# Side-chain swaps in a minibinder against a cyanobacterial conserved domain protein

The target is a conserved domain protein from Cyanophyceae, possibly a single domain of it.

Target sequence: MLYLARVHKKSLFGQGELQLLARQAEDGVWMPLRKPEGVTCKEVGPYNIGVLLLVELSEERQVRRAEEAAMKLVEMLHNLSRTHSLVDLSEIESWRQSLTRQSQELSRREAEVAARQEQLQQWENRLREKLSP

Starting binder sequence: NVFDFFMSKAGGTPEDQQNALNMAQEFELYELARKILRKIRKKVKEDGSEEAKKTERQLKSMVRIFFWFFNFLANS

Computed backbone of the complex, before any changes:
């Protein structure tokens, strides 16, 4: 049975807790759950906390498969656009390019933070040397 | 732009920055999905087939539910 879930917690060993938010009914229509439910997932390591996943649960409520809900939505939109000839692929490609630009910008900002941290560490070391007994 | 907006509101930790990135990406996907859904709805009115109507209902429910739980709405 297919569910929409959010990564709630992650352990150091890649395990985590998912919060179930919605399920797919037999007719393919999505329905929210009345109460969020927690399930353990053995492998959530590639996903950040807060990310929405599509998960398949066994009858024993074990996670069989997980994938990013956003990427599945993109796949569905792409298939429907092809079937109905509604949208050329340029809008989807533009969205993918935006993901690349944003990831590159985050990496650049992380490098700037790391450089500033190194600079502060150097100043701290100089100050400690001057104040050393 | 949407990326700059979410990043400007983010906290300073690496985790906060990554969450802001996820929110920006989800928001842009939401806008793309809305555009495509509008075009599909227009096509369904013209086609009128039961297959087209079923496909629209499934997509509409998925888009509605996923957007309800996208992080940008939960944090705004």

The structures and binding effects described here, however plausible, are computed and have not been measured.

## Candidate 1: glutamate 28 to isoleucine, phenylalanine 66 to histidine

Glu28, on the binder's second helix, hydrogen-bonds to target Ser98 and Gln102, while Phe66, on its third, nestles among target Leu4, Trp30, Leu54 and Ala69. With both swapped, the candidate ranks lower, and the starting design remains the running best. No reliable bound structure emerges, so contacts cannot explain the loss or assign it to either swap.

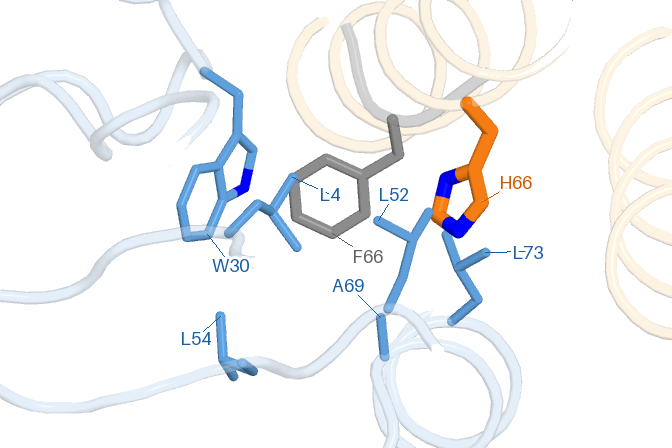
Binder phenylalanine 66 (gray) to histidine (orange), with target residues including Leu4, Trp30 and Leu54 in blue. Only one of the repeated predictions is pictured each time, with dashes for its possible hydrogen bonds; the text counts only contacts that most of the models share.

## Candidate 2: leucine 59 to phenylalanine

On helix 3, binder Leu59 lies against target Met76, Leu77 and Leu80. Predicted binding is essentially unchanged with phenylalanine, and the swap is not kept. The ring retains those neighbors and adds target Leu73, suggesting that this hydrophobic patch accepts extra bulk without rewarding it.

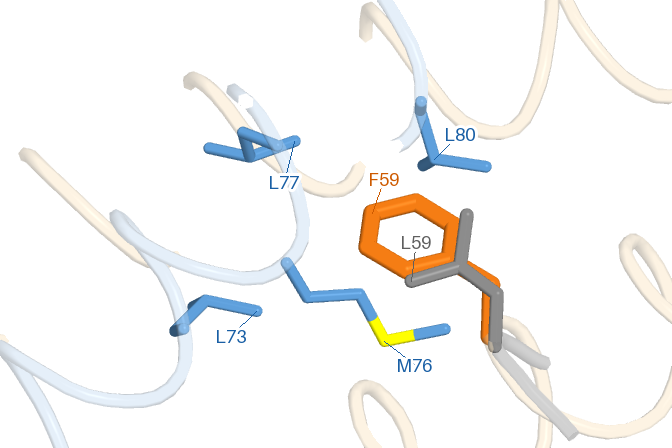
Binder leucine 59 to phenylalanine, beside target Leu73, Met76, Leu77 and Leu80.

## Candidate 3: glutamine 17 to isoleucine

Binder Gln17, early in helix 2, only grazes target Leu106. The isoleucine version comes out ahead in the prediction and becomes the running best. Ile17 rests on target Val113, and the binder shifts, bringing its Tyr30 against target Ala70 and Leu73. A nonpolar side chain probably suits the valine's surface better than an amide does.

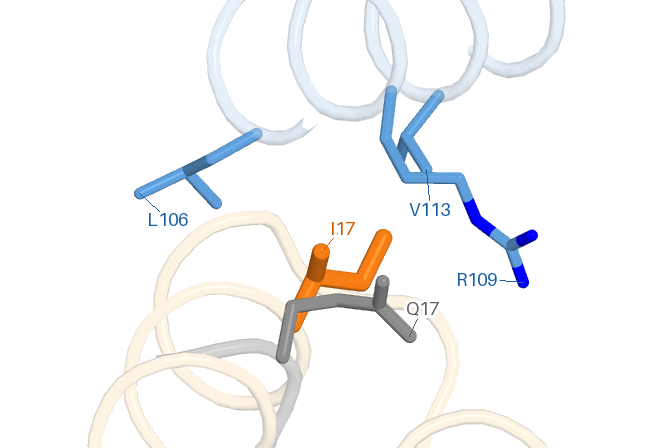
Binder glutamine 17 to isoleucine, with target Leu106, Arg109 and Val113.

## Candidate 4: tyrosine 30 to phenylalanine, isoleucine 36 to methionine, lysine 43 to leucine

Along binder helix 2, Tyr30 touches target Leu52, Ala70 and Leu73, Ile36 meets target Leu77, and Lys43 leans on target Leu86. The triple swap underperforms in silico and is dropped. In a shifted pose, Phe30 loses Ala70, Leu43 keeps Leu86, and Met36 leaves Leu77 for target Val87 and Ile92. Poorer coverage of Leu77 may contribute, though no swap is tested alone.

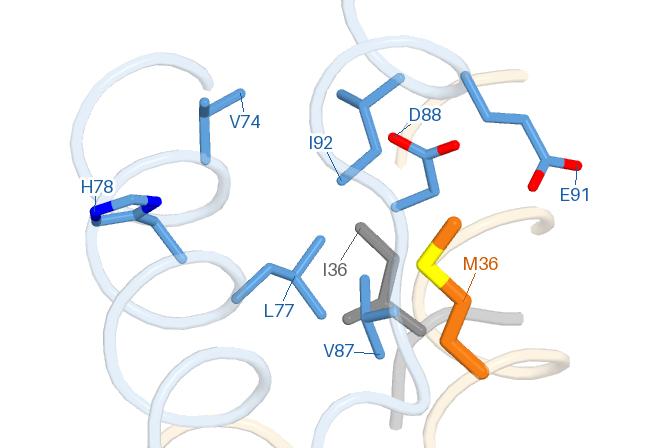
Binder isoleucine 36 to methionine, among target residues including Leu77, Val87 and Ile92.

## Candidate 5: isoleucine 36 to leucine, phenylalanine 69 to leucine

Binder Ile36 sits on target Leu77, while Phe69, on helix 3, covers Leu4, Leu21 and Pro32 of the target's strands. Leucine at both positions improves predicted binding, and the pair is carried forward. The binder resettles, with Leu36 spanning target Leu77, Ser81 and Leu86, and Leu69 against target Leu21 and Leu52. Leucine branches farther from the backbone than isoleucine, which may fill the space at 36 better, but the credit cannot be divided.

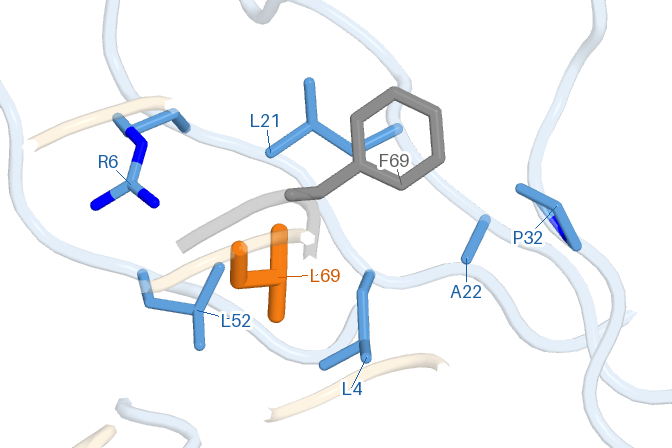
Binder phenylalanine 69 to leucine, with target residues including Leu4, Leu21, Pro32 and Leu52.

## Candidate 6: glutamate 15 to aspartate

Near the start of helix 2, binder Glu15 contacts Ile49 in a target loop. Shortening it to aspartate leaves the ranking about level, so glutamate stays. Asp15 has no consistent partner on the target, which suggests that the Ile49 contact contributes little.

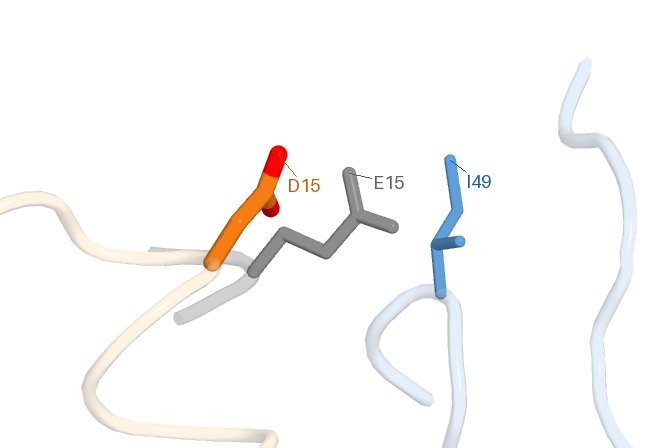
Binder glutamate 15 to aspartate, shown with target Ile49.

## Candidate 7: glutamine 18 to glutamate

Binder Gln18, on helix 2, hydrogen-bonds to target Asn48 and lies against target Val51. With glutamate here, the candidate scores below the running best and is set aside. Glu18 touches target Asn48 and Leu106 but sits close to target Glu110, so repulsion between the carboxylates is a plausible cost.

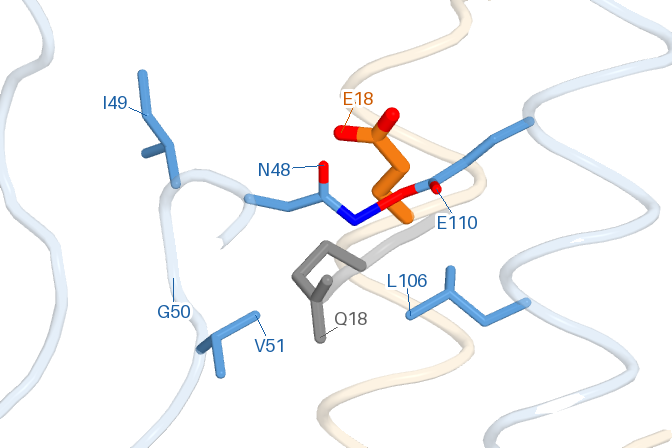
Binder glutamine 18 to glutamate, near target residues including Asn48, Val51 and Glu110.

## Candidate 8: glutamine 18 to arginine

The same binder glutamine, with its contacts to target Asn48 and Val51, now gives way to a positive side chain. Predicted binding is reduced, and Gln18 is retained. Arg18 still touches Asn48 and even forms a salt bridge with target Glu110. Since both charges lose, repulsion cannot be the whole story, and a neutral amide may simply fit better beside this loop.

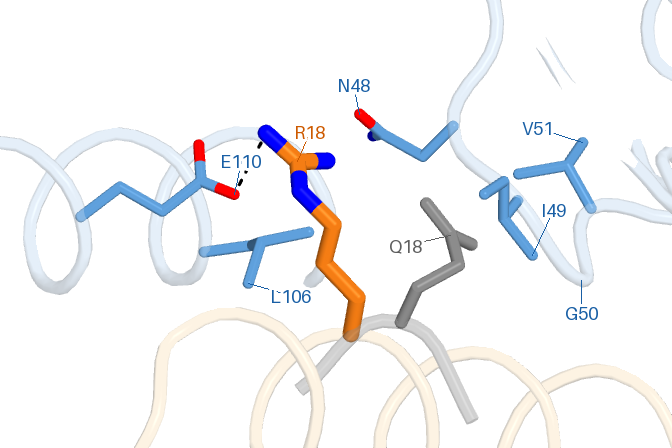
Binder glutamine 18 to arginine, near target residues including Asn48, Val51 and Glu110.

## Candidate 9: isoleucine 40 to tyrosine, alanine 52 to tyrosine

Ile40 of binder helix 2 contacts target His84 and Leu86, and Ala52 of helix 3 just brushes that histidine. The double tyrosine ranks lower and is discarded. Both rings meet His84, and Tyr40 hydrogen-bonds to the backbone of target Leu80, but binder Leu36 and Lys39 lose hold of Leu86. The combined bulk may disturb the surrounding packing.

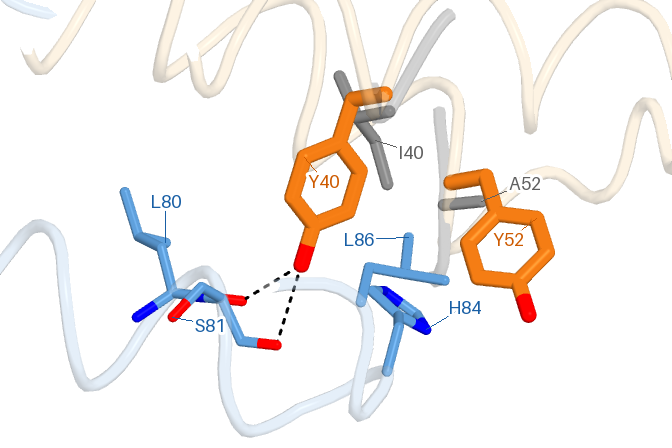
Binder isoleucine 40 and alanine 52 to tyrosine, with target Leu80, Ser81, His84 and Leu86.

## Candidate 10: leucine 69 to lysine

Binder Leu69 lies on the target's strands at Leu21 and Leu52. Lysine puts the candidate far behind in the prediction, so leucine remains. Lys69 gives up both hydrophobic partners and approaches target Arg6. Lost packing and neighboring positive charges probably compound each other.

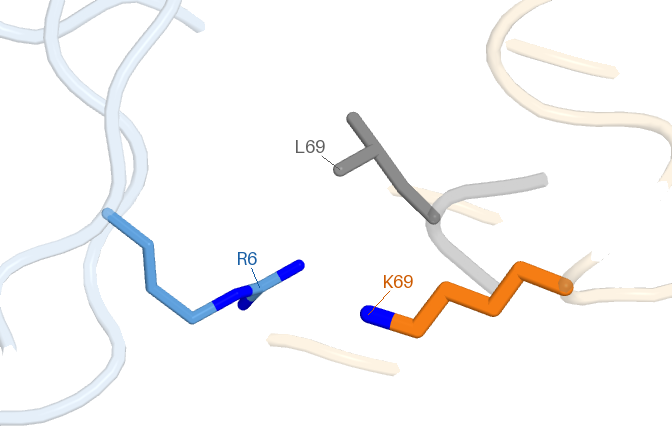
Binder leucine 69 to lysine near target Arg6, with the old binder superimposed on the new pose.

## Candidate 11: leucine 36 to valine

Binder Leu36 reaches target Leu77, Ser81 and Leu86. Trimming it to valine sharply reduces predicted binding, and the swap is rejected. Val36 makes no lasting contact with the target. Both residues are hydrophobic, so reach is the likely difference, and this single swap marks 36 as an important position.

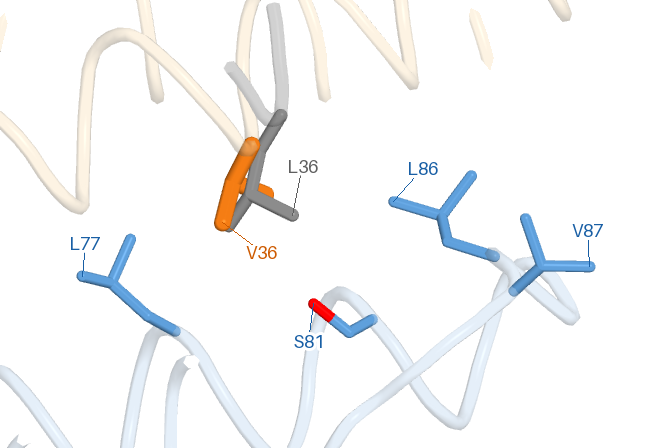
Binder leucine 36 to valine, with target Leu77, Ser81, Leu86 and Val87.

## Candidate 12: isoleucine 40 to lysine

One helical turn along, binder Ile40 rests against target His84 and Leu86. The lysine version outperforms the running best in silico and replaces it. Lys40 keeps both neighbors and adds a hydrogen bond to His84. Its flexible hydrocarbon stem probably preserves the packing while its amine provides a polar partner for the histidine.

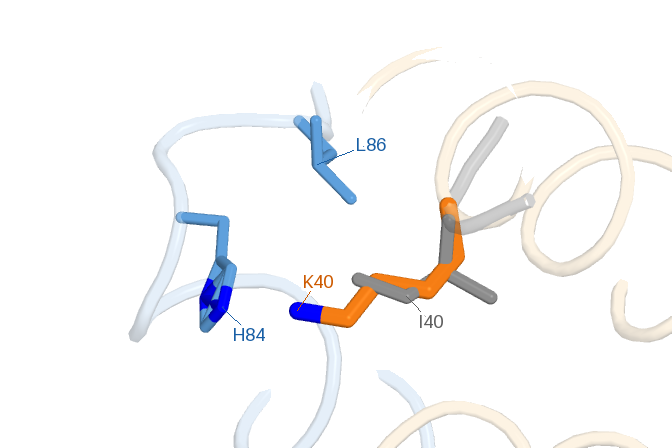
Binder isoleucine 40 to lysine, beside target His84 and Leu86.

## Candidate 13: phenylalanine 3 to tyrosine, lysine 43 to alanine

On helix 1, binder Phe3 lies across target Gln102 and Glu105, while binder Lys43 touches target Leu86. Swapping both gives a candidate that scores below the running best, and neither change survives. Tyr3 hydrogen-bonds to Glu105 but leaves Gln102, and Ala43 falls out of contact. Either loss of packing could outweigh the new bond.

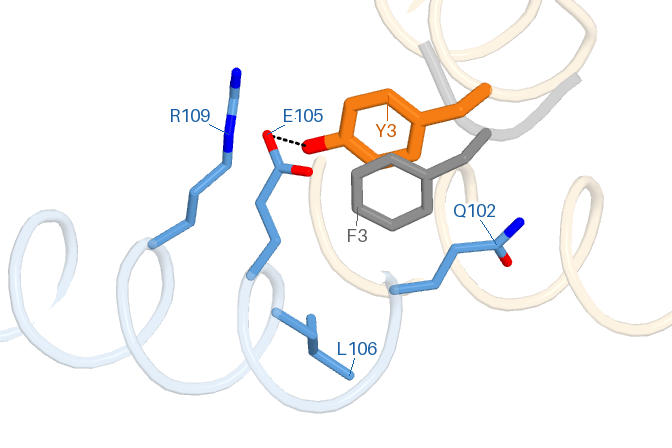
Binder phenylalanine 3 to tyrosine, with target Gln102, Glu105, Leu106 and Arg109.

## Candidate 14: glutamate 26 to threonine, glutamate 51 to histidine, isoleucine 65 to leucine

Glu26 of binder helix 2 lies against target Leu52. On helix 3, Glu51 has no regular target partner, and Ile65 contacts target Ala22, Trp30, Met31 and Pro32. Predicted binding is improved, and all three swaps enter the running best.

Thr26 only skims Leu52, His51 remains unengaged, Leu65 settles on Trp30, and binder Leu69 gains target Leu4. Removing a charge beside Leu52 might help, but the contacts offer no clear explanation and single out no swap.

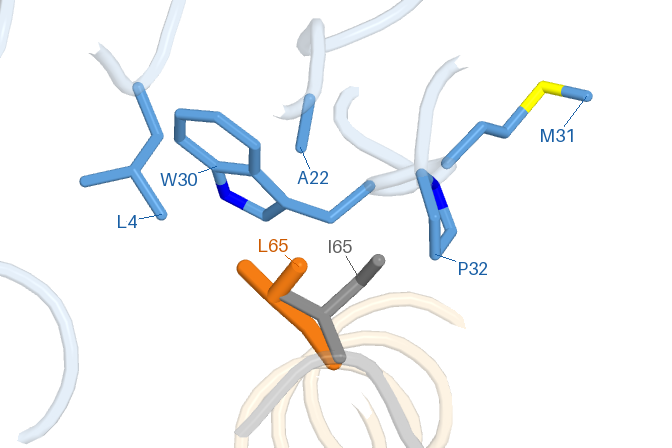
Binder isoleucine 65 to leucine, with target Leu4, Ala22, Trp30, Met31 and Pro32.

## Candidate 15: leucine 29 to phenylalanine

Midway along helix 2, binder Leu29 meets target Leu73 and Val74. Phenylalanine ranks about equally and is not adopted. The ring extends to target Ala70 and Trp95 as well, while binder Ala33 loses target Leu77, so the gains and losses may cancel.

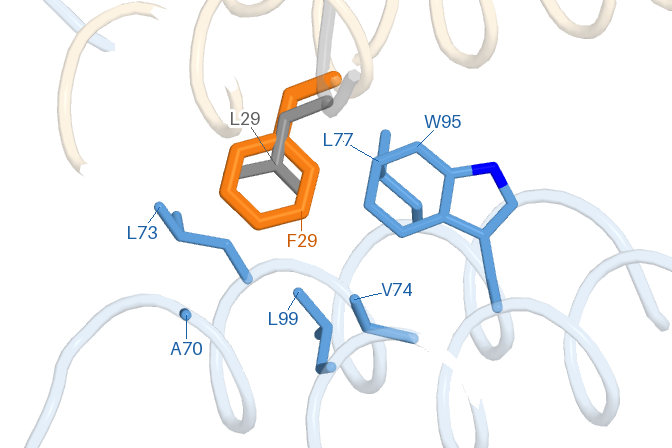
Binder leucine 29 to phenylalanine, among target residues including Ala70, Leu73, Val74 and Trp95.

## Candidate 16: glutamate 28 to threonine

Binder Glu28 now leans on target Trp95 and hydrogen-bonds to target Gln102. With threonine, predicted binding is effectively unchanged, and the running best stands. Thr28 preserves both interactions and adds target Leu99. A hydroxyl can apparently do the carboxylate's job, so the charge seems dispensable.

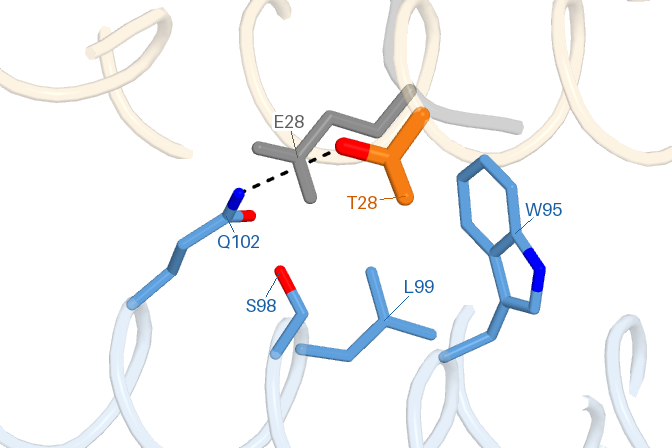
Binder glutamate 28 to threonine, with target Trp95, Ser98, Leu99 and Gln102.

## Candidate 17: glutamate 28 to aspartate, alanine 33 to isoleucine, lysine 39 to serine

On binder helix 2, Glu28 engages target Trp95 and Gln102, Ala33 touches target Leu77, and Lys39 scarcely reaches target Glu91. This combination comes out behind in the prediction and goes no further. Asp28 keeps Trp95 but loses the Gln102 bond, Ile33 stays on Leu77, and Ser39 hydrogen-bonds to the backbone of target Leu86. The missing bond could be responsible, as could crowding by Ile33, since binder Leu32 comes off Leu77.

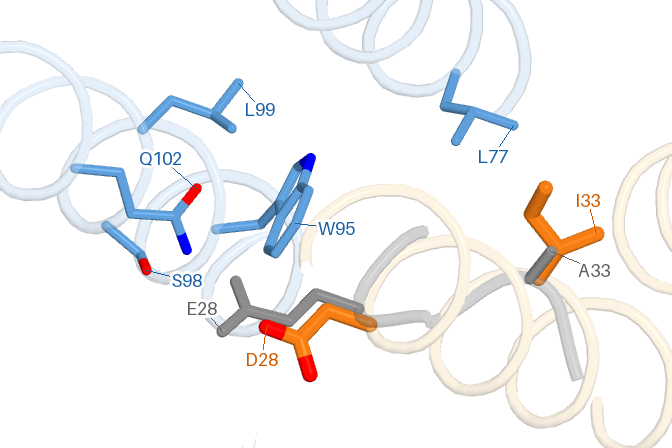
Binder glutamate 28 to aspartate and alanine 33 to isoleucine, with target residues including Leu77, Trp95 and Gln102.

## Candidate 18: lysine 43 to threonine, leucine 59 to glutamate, phenylalanine 66 to alanine

In the running best, binder Lys43 has no stable target contact, Leu59 touches target Leu80, and Phe66 touches target Leu73. The triple swap roughly ties in silico and is not carried forward. Thr43 grazes target His84, Glu59 still lies on Leu80, and Ala66 loses contact. Binder Met62 moves from target Trp30 to Leu73, perhaps compensating for the missing ring.

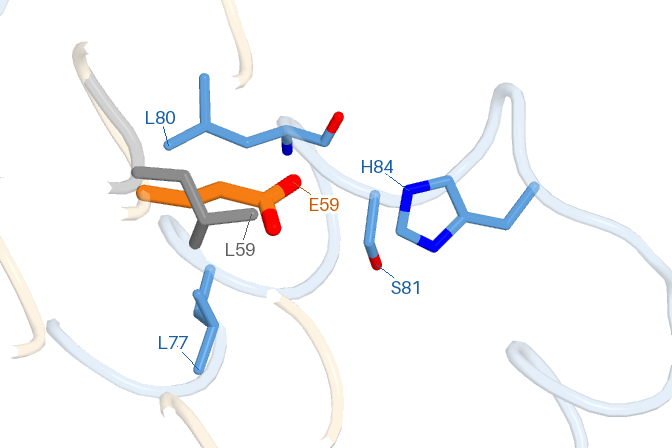
Binder leucine 59 to glutamate, with target Leu77, Leu80, Ser81 and His84.

## The overall best

Candidate 14 is the best of the series and ranks far higher than the starting design, with a confidently predicted interface. It carries Ile17, Thr26, Leu36, Lys40, His51, Leu65 and Leu69, accumulated through candidates 3, 5, 12 and 14.

Final binder sequence: NVFDFFMSKAGGTPEDIQNALNMAQTFELYELARKLLRKKRKKVKEDGSEHAKKTERQLKSMVRLFFWLFNFLANS

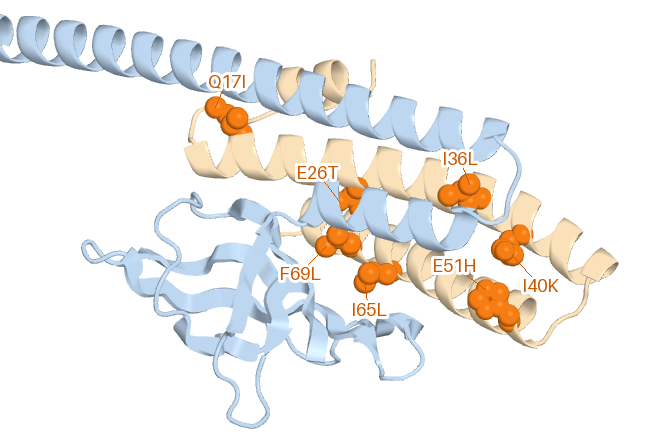
The whole final complex, with the target pale blue, the binder pale orange and side chains that differ from the start as orange spheres.

## What this target wants from a binder

The predictions favor a mostly hydrophobic interface, with binder helix 2 running along the target's helices and helix 3 reaching its strands. Binder positions 36 and 69 are the most sensitive of those tested. Leucine is favored at 36, where it reaches target Leu77 and Ser81 and valine falls short. Position 69 suits a nonpolar residue such as leucine, and positive charge there, next to target Arg6, is best avoided.

Elsewhere on the binder, the predictions favor isoleucine at 17 against target Val113, lysine at 40 bonding to target His84, and neutral glutamine over glutamate or arginine at 18. Position 28 accepts glutamate or threonine, each touching target Trp95 and hydrogen-bonding to target Gln102. Binder Leu29, Leu32, Met62 and Leu65 supply further nonpolar packing in the model, while Leu59 and Phe66 appear replaceable, at least in the combination tried in candidate 18.

Extra bulk earns little in these predictions. Phenylalanine at binder position 29 or 59 brings no gain, and paired tyrosines at 40 and 52 rank lower. The computed preference is for side chains that reach their partners without displacing their neighbors or bringing like charges together.